The surface covered by the binder was a mostly helical patch of the 26S protease regulatory subunit 8 homolog B-like from Gossypium, with a nonpolar centre bordered by loops and charged side chains. All structures and outcomes here came from computational prediction, not measurement, and real binding may differ.

Target sequence: MQSRFDILKIHSRRMNLMRGIDLKKIAEKMNGASGAELKAVCTESGMFALRERRVHVTQEDFEMAVAKVMKKESEKNMSLRKLWK

Starting minibinder: SLYEQFRSQIDFLEEVFEEMLEEVEEEGEDEEEREEILENIRFLKDLLSELENDPAFQAMLQQ

The predicted pose of the binder on its target:
């Protein structure tokens, strides 16, 4: 928990975050996530904001980024499982 | 300013994706990941061009 939170802070420190973002809540949604996945959530959240031409990244941007990153990982695991018959 | 914050965010994310691209190309890994990174870089370069050349966009950031 603390380690994931610290990693999220590191990757988001240069980003324009909306006031009141709760990165601990984001870290809780990413139990077992790798450092690469935590970095990906931060970069993807920034991209969601920029795609809508918004300056500040919101809690919702992070939540959508978590969903996207975790779905991508689930799809990779699904493909691997199909190979095991 | 909001303009400078927006431009700085674009520059930062482009820098991050360019670093990630170098790592992916050195490892010779997932083509899908490489393509996604390139797509993001292209979007950011296009967005930066839009920011520099569109007065309506610039005016929006001054609100």
């Amino acid at each position: 928990m603390q380690s994931r939170f610290d990693i999220l802070k590191i990757h988001s420190r240069r980003m324009n975050l909306m006031r009141g973002i709760d990165l601990k809540k984001i870290a809780e949604k990413m139990n077992g996530a790798s450092g690469a996945e935590l970095k990906a959530v931060c970069t993807e959240s920034g991209m969601f904001a920029l795609r809508e031409r918004r300056v500040h990244v919101t809690q919702e941007d992070f939540e959508m980024a978590v969903a996207k990153v975790m779905k991508k990982e689930s799809e990779k695991n699904m493909s691997l499982r199909k190979l095991w018959k | 300013s909001l303009y400078e914050q927006f431009r700085s965010q674009i520059d930062f994310l482009e820098e991050v994706f360019e670093e990630m691209l170098e790592e992916v190309e050195e490892e010779g890994e997932d083509e899908e990941e490489r393509e996604e990174i390139l797509e993001n870089i292209r979007f950011l370069k296009d967005l930066l061009s839009e920011l520099e050349n569109d007065p309506a966009f610039q005016a929006m950031l001054q609100q």

The binder's first two helices lay across target Thr43, Gly46, Met47 and Leu50. Helix 1 also reached the target loops at Arg14 to Asn16 and Arg53 to Val55, while helix 3 touched Arg53. Each variant was made from, and compared with, the best design so far, called the reference.

## Variant 1

I10F+E15F gave a far poorer predicted binder. In helix 1, binder Ile10 had rested against target Leu50, and binder Glu15 had formed a salt bridge with target Arg14. Neither phenylalanine found a steady partner, and binder Phe6 lost target Arg53 and Arg54, suggesting that the added bulk disturbed neighbouring packing.

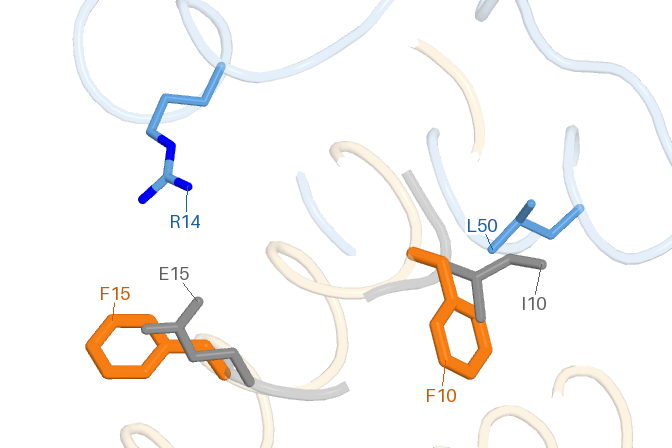
I10F+E15F near target Arg14 and Leu50, with old side chains in gray, new ones in orange and target residues in blue. Dashes in these pictures mark polar contacts in a single prediction; the text follows the consensus of the predictions, so the two can differ.

## Variant 2

Q9F+F57D was expected to be a weaker binder. Binder Gln9 had hydrogen bonded to the backbone of target Asn16. Phenylalanine touched more surface, including target Gly46, Val55 and Val57, but could not make that bond, and binder Gln5 also lost its backbone bond to Asn16. In helix 3, Asp57 gave up the old ring's contact with target Arg53.

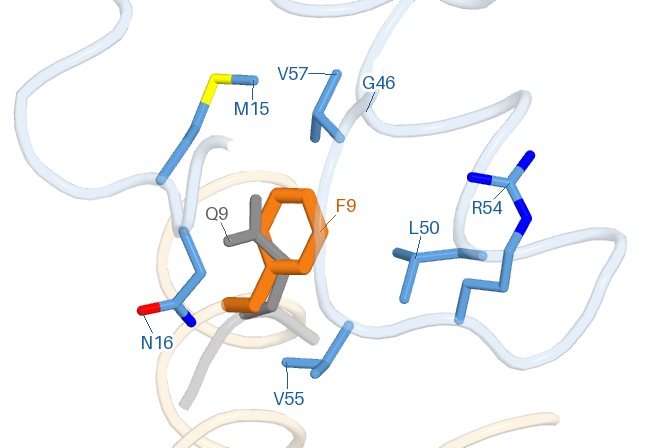
Q9F among target Met15, Asn16, Leu50 and Val55.

## Variant 3

With F12Q+L47E, the design became a poorer predicted binder. Binder Gln12 kept target Arg14 but lost Met15. In helix 2, Glu47 exchanged leucine's packing against target Leu50 and Arg53 for a salt bridge to Arg53. The charge pair apparently did not repay the nonpolar contact lost at these sites.

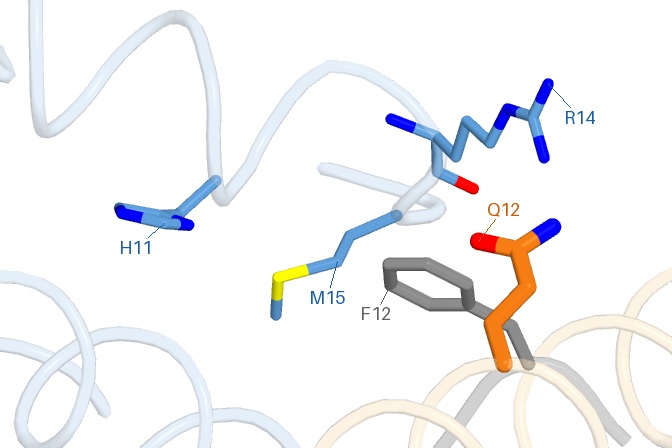
F12Q beside target His11, Arg14 and Met15.

## Variant 4

Q9Y+V16E produced a poorer predicted binder. Binder Glu16 gained a salt bridge to target Lys39, and Tyr9 reached target Gly46 and Val57. However, the hydrogen bonds to target Asn16 disappeared again, as did binder Glu15's bridge to target Arg14. The ring may have unsettled helix 1 along this loop.

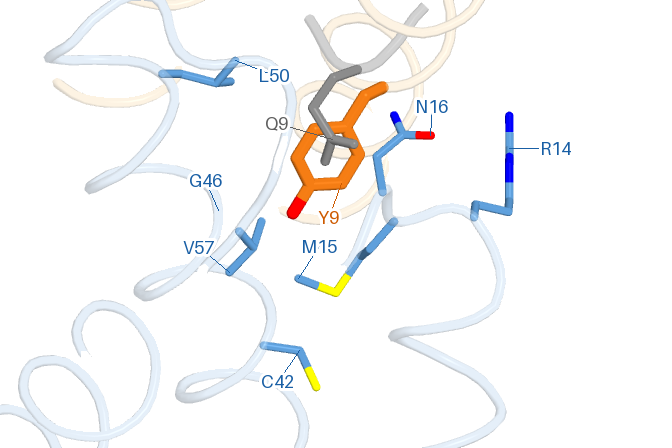
Q9Y with target Arg14, Met15, Asn16, Gly46 and Leu50.

## Variant 5

L44W+F57E was expected to be a much weaker binder. Binder Leu44 had lain against target Met47, and Phe57 against target Arg53. The variant could not be placed reliably on the target, so its new contacts were unknown. Crowding by tryptophan and loss of the helix 3 ring were both plausible causes.

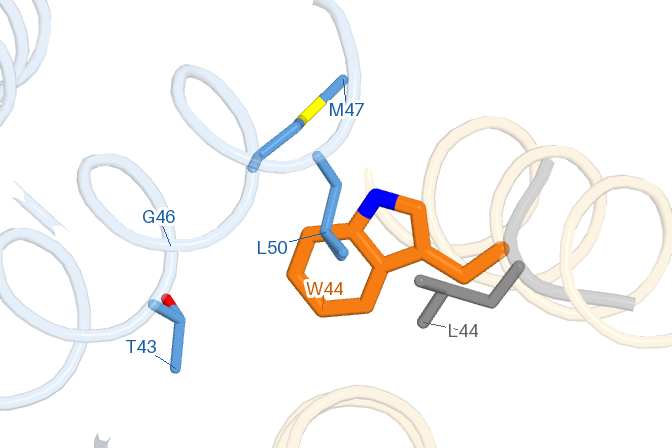
L44W with target Thr43, Gly46, Met47 and Leu50.

## Variant 6

Q5T+I10W made a poorer predicted binder. Binder Thr5 preserved the backbone bond to target Asn16 and added contact with Val55. Binder Trp10 lost target Leu50, while Phe6 lost target Arg53 and Arg54. This repeated the pattern of variant 1, suggesting that position 10 had little room for a ring.

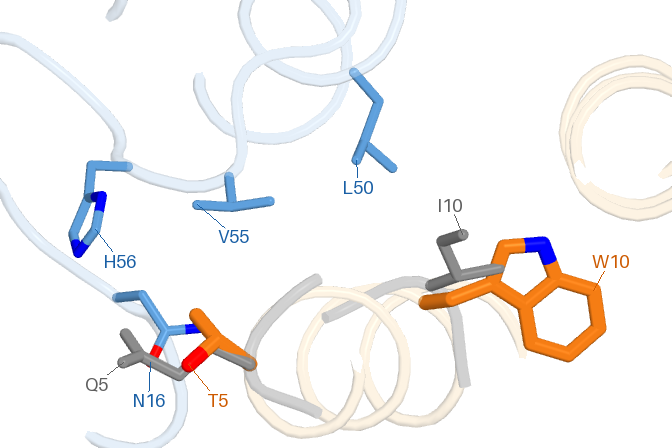
Q5T+I10W near target Asn16, Leu50 and Val55.

## Variant 7

Q5M+E15R+D30G was expected to bind about as well as the reference and was not retained. Binder Met5 kept the backbone bond and added side-chain contact with target Asn16, Val55 and His56. The other substitutions removed salt bridges to target Arg14 and Lys76. Gains and losses may have cancelled, or each may have been small.

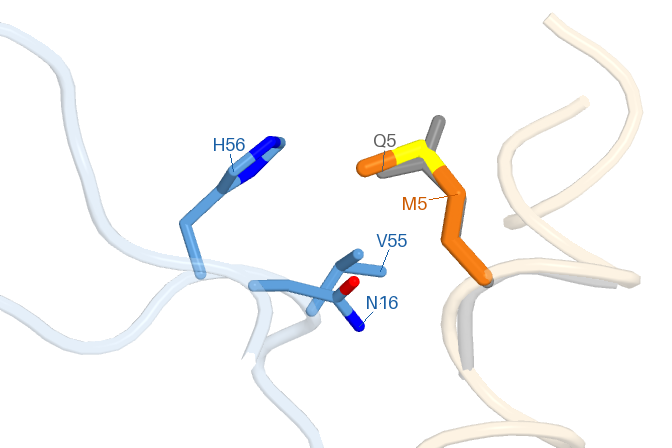
Q5M beside target Asn16, Val55 and His56.

## Variant 8

F6Y+Q9W yielded a poorer predicted binder. Binder Tyr6 held target Leu50 and Val55 but lost Arg53 and Arg54. Binder Trp9 spread widely over the surface, yet the hydrogen bonds to target Asn16 and the bridge to target Arg14 vanished. Broader contact seemed a poor exchange for precisely placed polar groups.

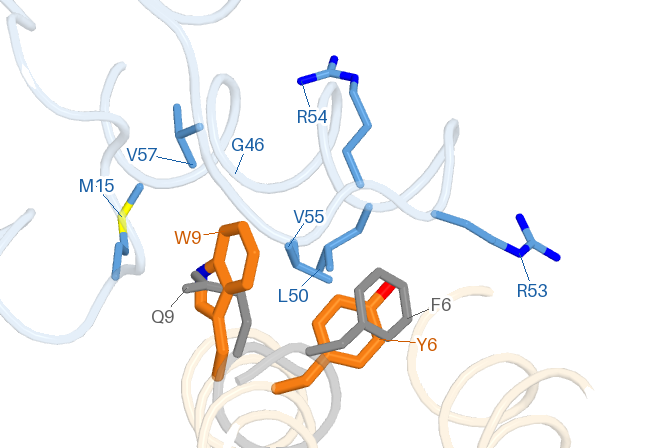
F6Y+Q9W among target Met15, Leu50, Arg53, Arg54 and Val55.

## Variant 9

For L47A+M60I, a weaker binder was expected. Alanine at binder position 47 no longer reached target Leu50 or Arg53, and Ile60 lost methionine's glancing contact with that arginine. Shortening the leucine probably left part of the nonpolar patch uncovered, although its effect was not isolated.

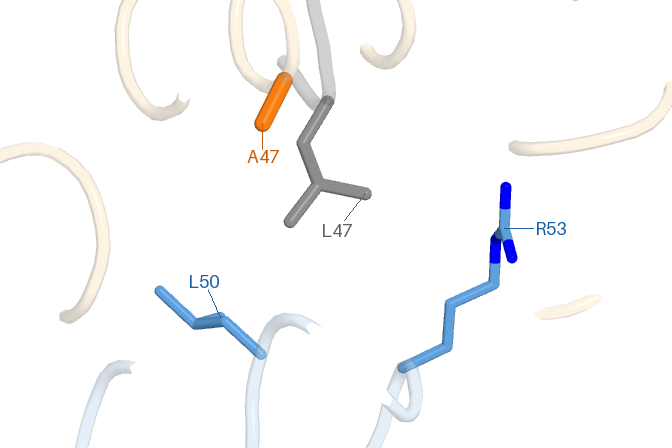
L47A opposite target Leu50 and Arg53.

## Variant 10

Q5M+N40K was a better predicted binder and became the reference. Binder Met5 again lay along target Asn16, Val55 and His56. In helix 2, Lys40 kept asparagine's contact with target Met47 and added a salt bridge to target Glu44, despite the like charge of target Lys68 nearby. Lysine's long, charge-tipped chain plausibly suited this border between nonpolar and acidic surface, but either substitution could have supplied the gain.

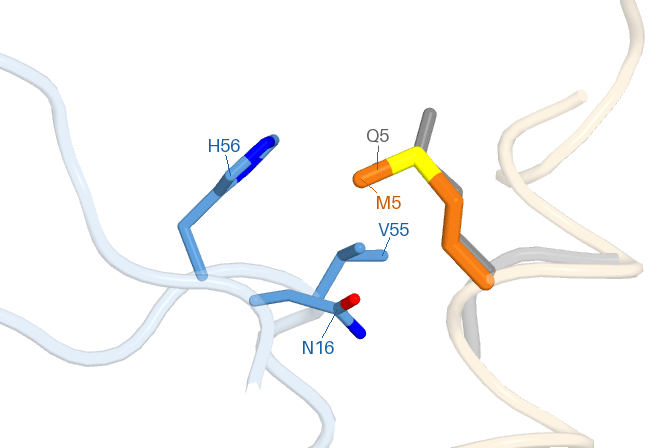
Q5M with target Asn16, Val55 and His56.

## Variant 11

K40W+L44W+L47W gave a far poorer predicted binder. These helix 2 positions had covered target Met47 and Leu50 and supplied the bridge to target Glu44. No dependable arrangement of the complex emerged. Such large rings may have kept the helix from settling against the target.

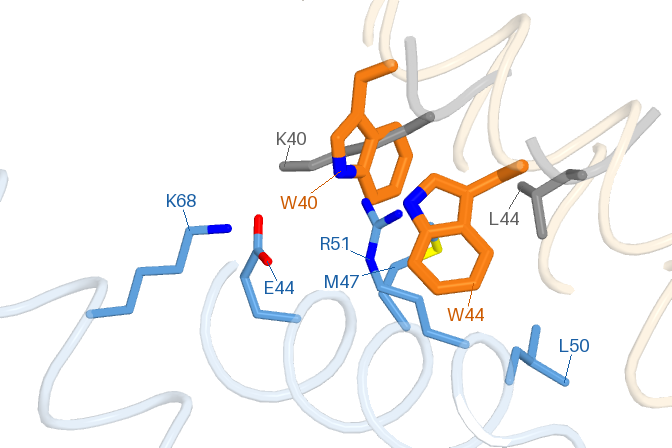
K40W+L44W near target Glu44, Met47 and Leu50, with the variant laid onto the reference's pose.

## Variant 12

L2V+M5N+F12W was expected to be a weaker binder. Binder Val2 still touched target Val55, and Trp12 still met target Arg14 and Met15. Binder Asn5 retained only the backbone bond to target Asn16. Losing methionine's packing was the most visible change, though the other substitutions may also have fitted less well.

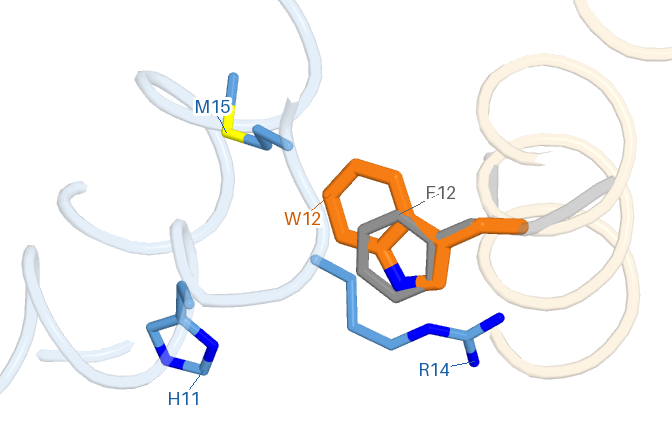
F12W beside target His11, Arg14 and Met15.

## Variant 13

L44G+E50L resulted in a poorer predicted binder. Binder Gly44 had no side chain to cover target Met47, and glycine also tends to destabilise helices. Leucine at binder position 50 only grazed target Arg53, where glutamate had formed a salt bridge, and binder Leu47 lost that arginine too.

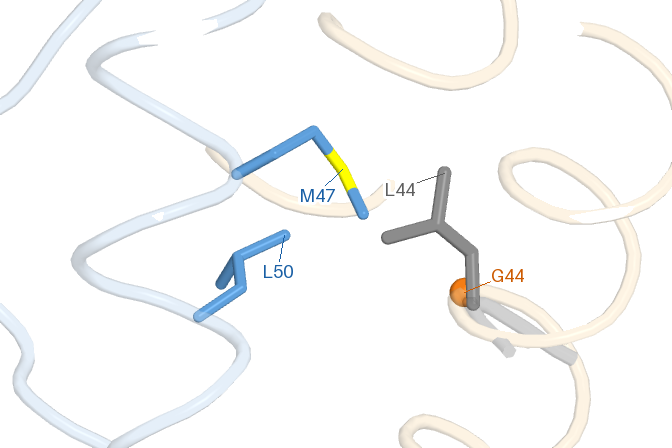
L44G opposite target Met47 and Leu50.

## Variant 14

E4D+F6M was expected to be a stronger binder, and both substitutions were carried forward. Binder position 4 had no lasting target contact before or after. Met6 touched the same target residues as phenylalanine: Leu50, Arg53, Arg54 and Val55. A flexible chain may have fitted more comfortably, but the contacts did not explain the gain.

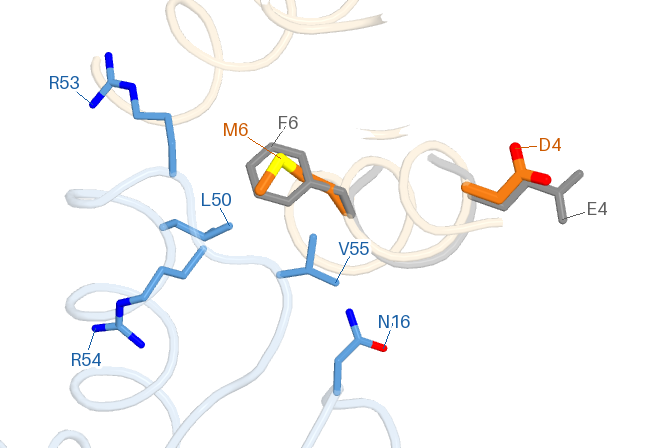
E4D+F6M with target Leu50, Arg53, Arg54 and Val55.

## Variant 15

I41L+Q58N led to a poorer predicted binder. Neither binder position, in helices 2 and 3 respectively, engaged the target steadily in either design. The contacts offered no explanation, though even conservative substitutions can alter how a binder's own helices sit together.

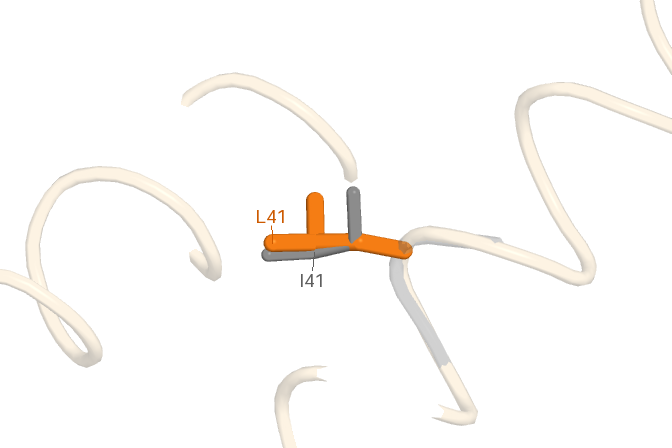
I41L in the binder, with no target residue close enough to be drawn.

## Variant 16

From F17M+F43E+L47I, a weaker binder was expected. Binder Met17 and Ile47 kept their predecessors' partners. Binder Phe43 had spanned target Met47, Leu50 and Arg51, whereas glutamate lost Leu50 and formed a salt bridge to Arg51. Binder Glu39 meanwhile lost its own bridge to that arginine, so nonpolar cover may have been surrendered for little return.

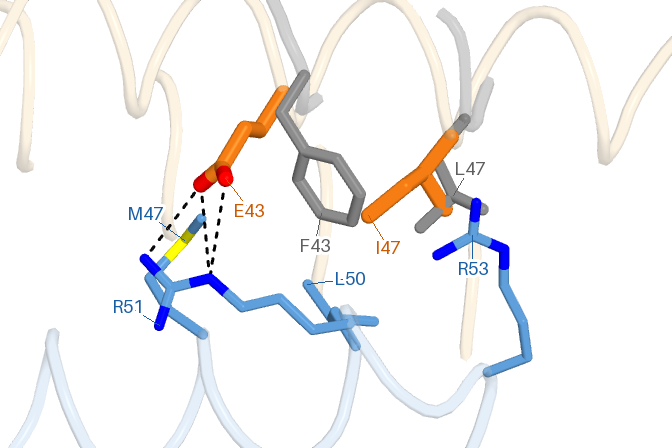
F43E+L47I against target Met47, Leu50, Arg51 and Arg53.

## Variant 17

L2N+R7K+D11L gave a better predicted binder, which became the reference. Binder Asn2 touched target Val55 as leucine had, positions 7 and 11 remained without steady target partners, and Met5 lost target His56. These contacts did not account for the improvement, which might have arisen within helix 1 itself.

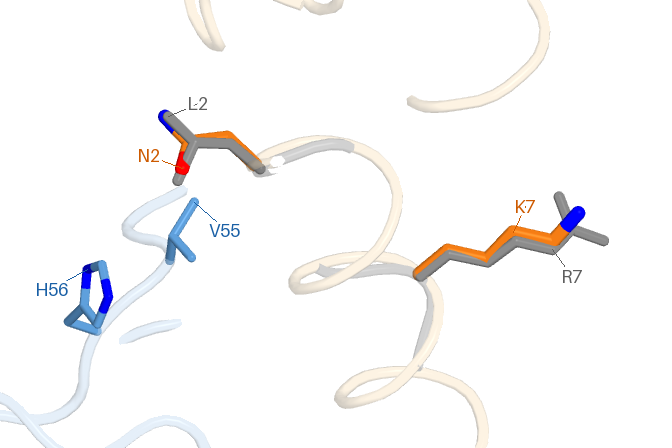
L2N+R7K with target Val55 and His56.

## The final design

Variant 17 was the best overall and a far better predicted binder than the starting design. It carried L2N+E4D+Q5M+F6M+R7K+D11L+N40K.

Final sequence: SNYDMMKSQILFLEEVFEEMLEEVEEEGEDEEEREEILEKIRFLKDLLSELENDPAFQAMLQQ

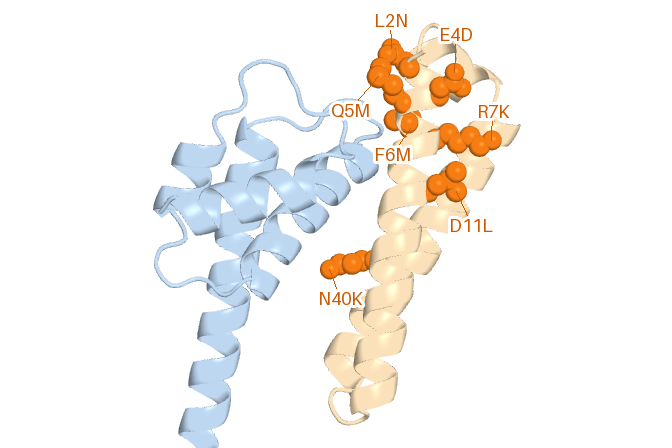
The final complex, with the target in pale blue, the binder in pale orange and side chains that differ from the start as orange spheres.

## What the target wanted

Because substitutions always came in groups, preferences at single positions remained inferences. The predictions favored nonpolar cover over target Thr43, Gly46, Met47 and Leu50, supplied by binder Ile10, Leu13, Phe17, Phe43, Leu44 and Leu47. Along the target's loops, they favored flexible methionines at binder positions 5 and 6, phenylalanines at 12 and 57, and a glutamine at 9 able to hydrogen bond to the backbone of target Asn16.

At the rim, the favored design paired binder Glu15, Glu36, Lys40 and Glu50 with target Arg14, Lys72, Glu44 and Arg53, respectively. The predictions disfavored variants with aromatic rings at binder positions 9 or 10, tryptophan or very small residues at 44 or 47, or acidic residues at 43, 47 or 57. Complementary charge appeared most useful where it left the existing packing intact.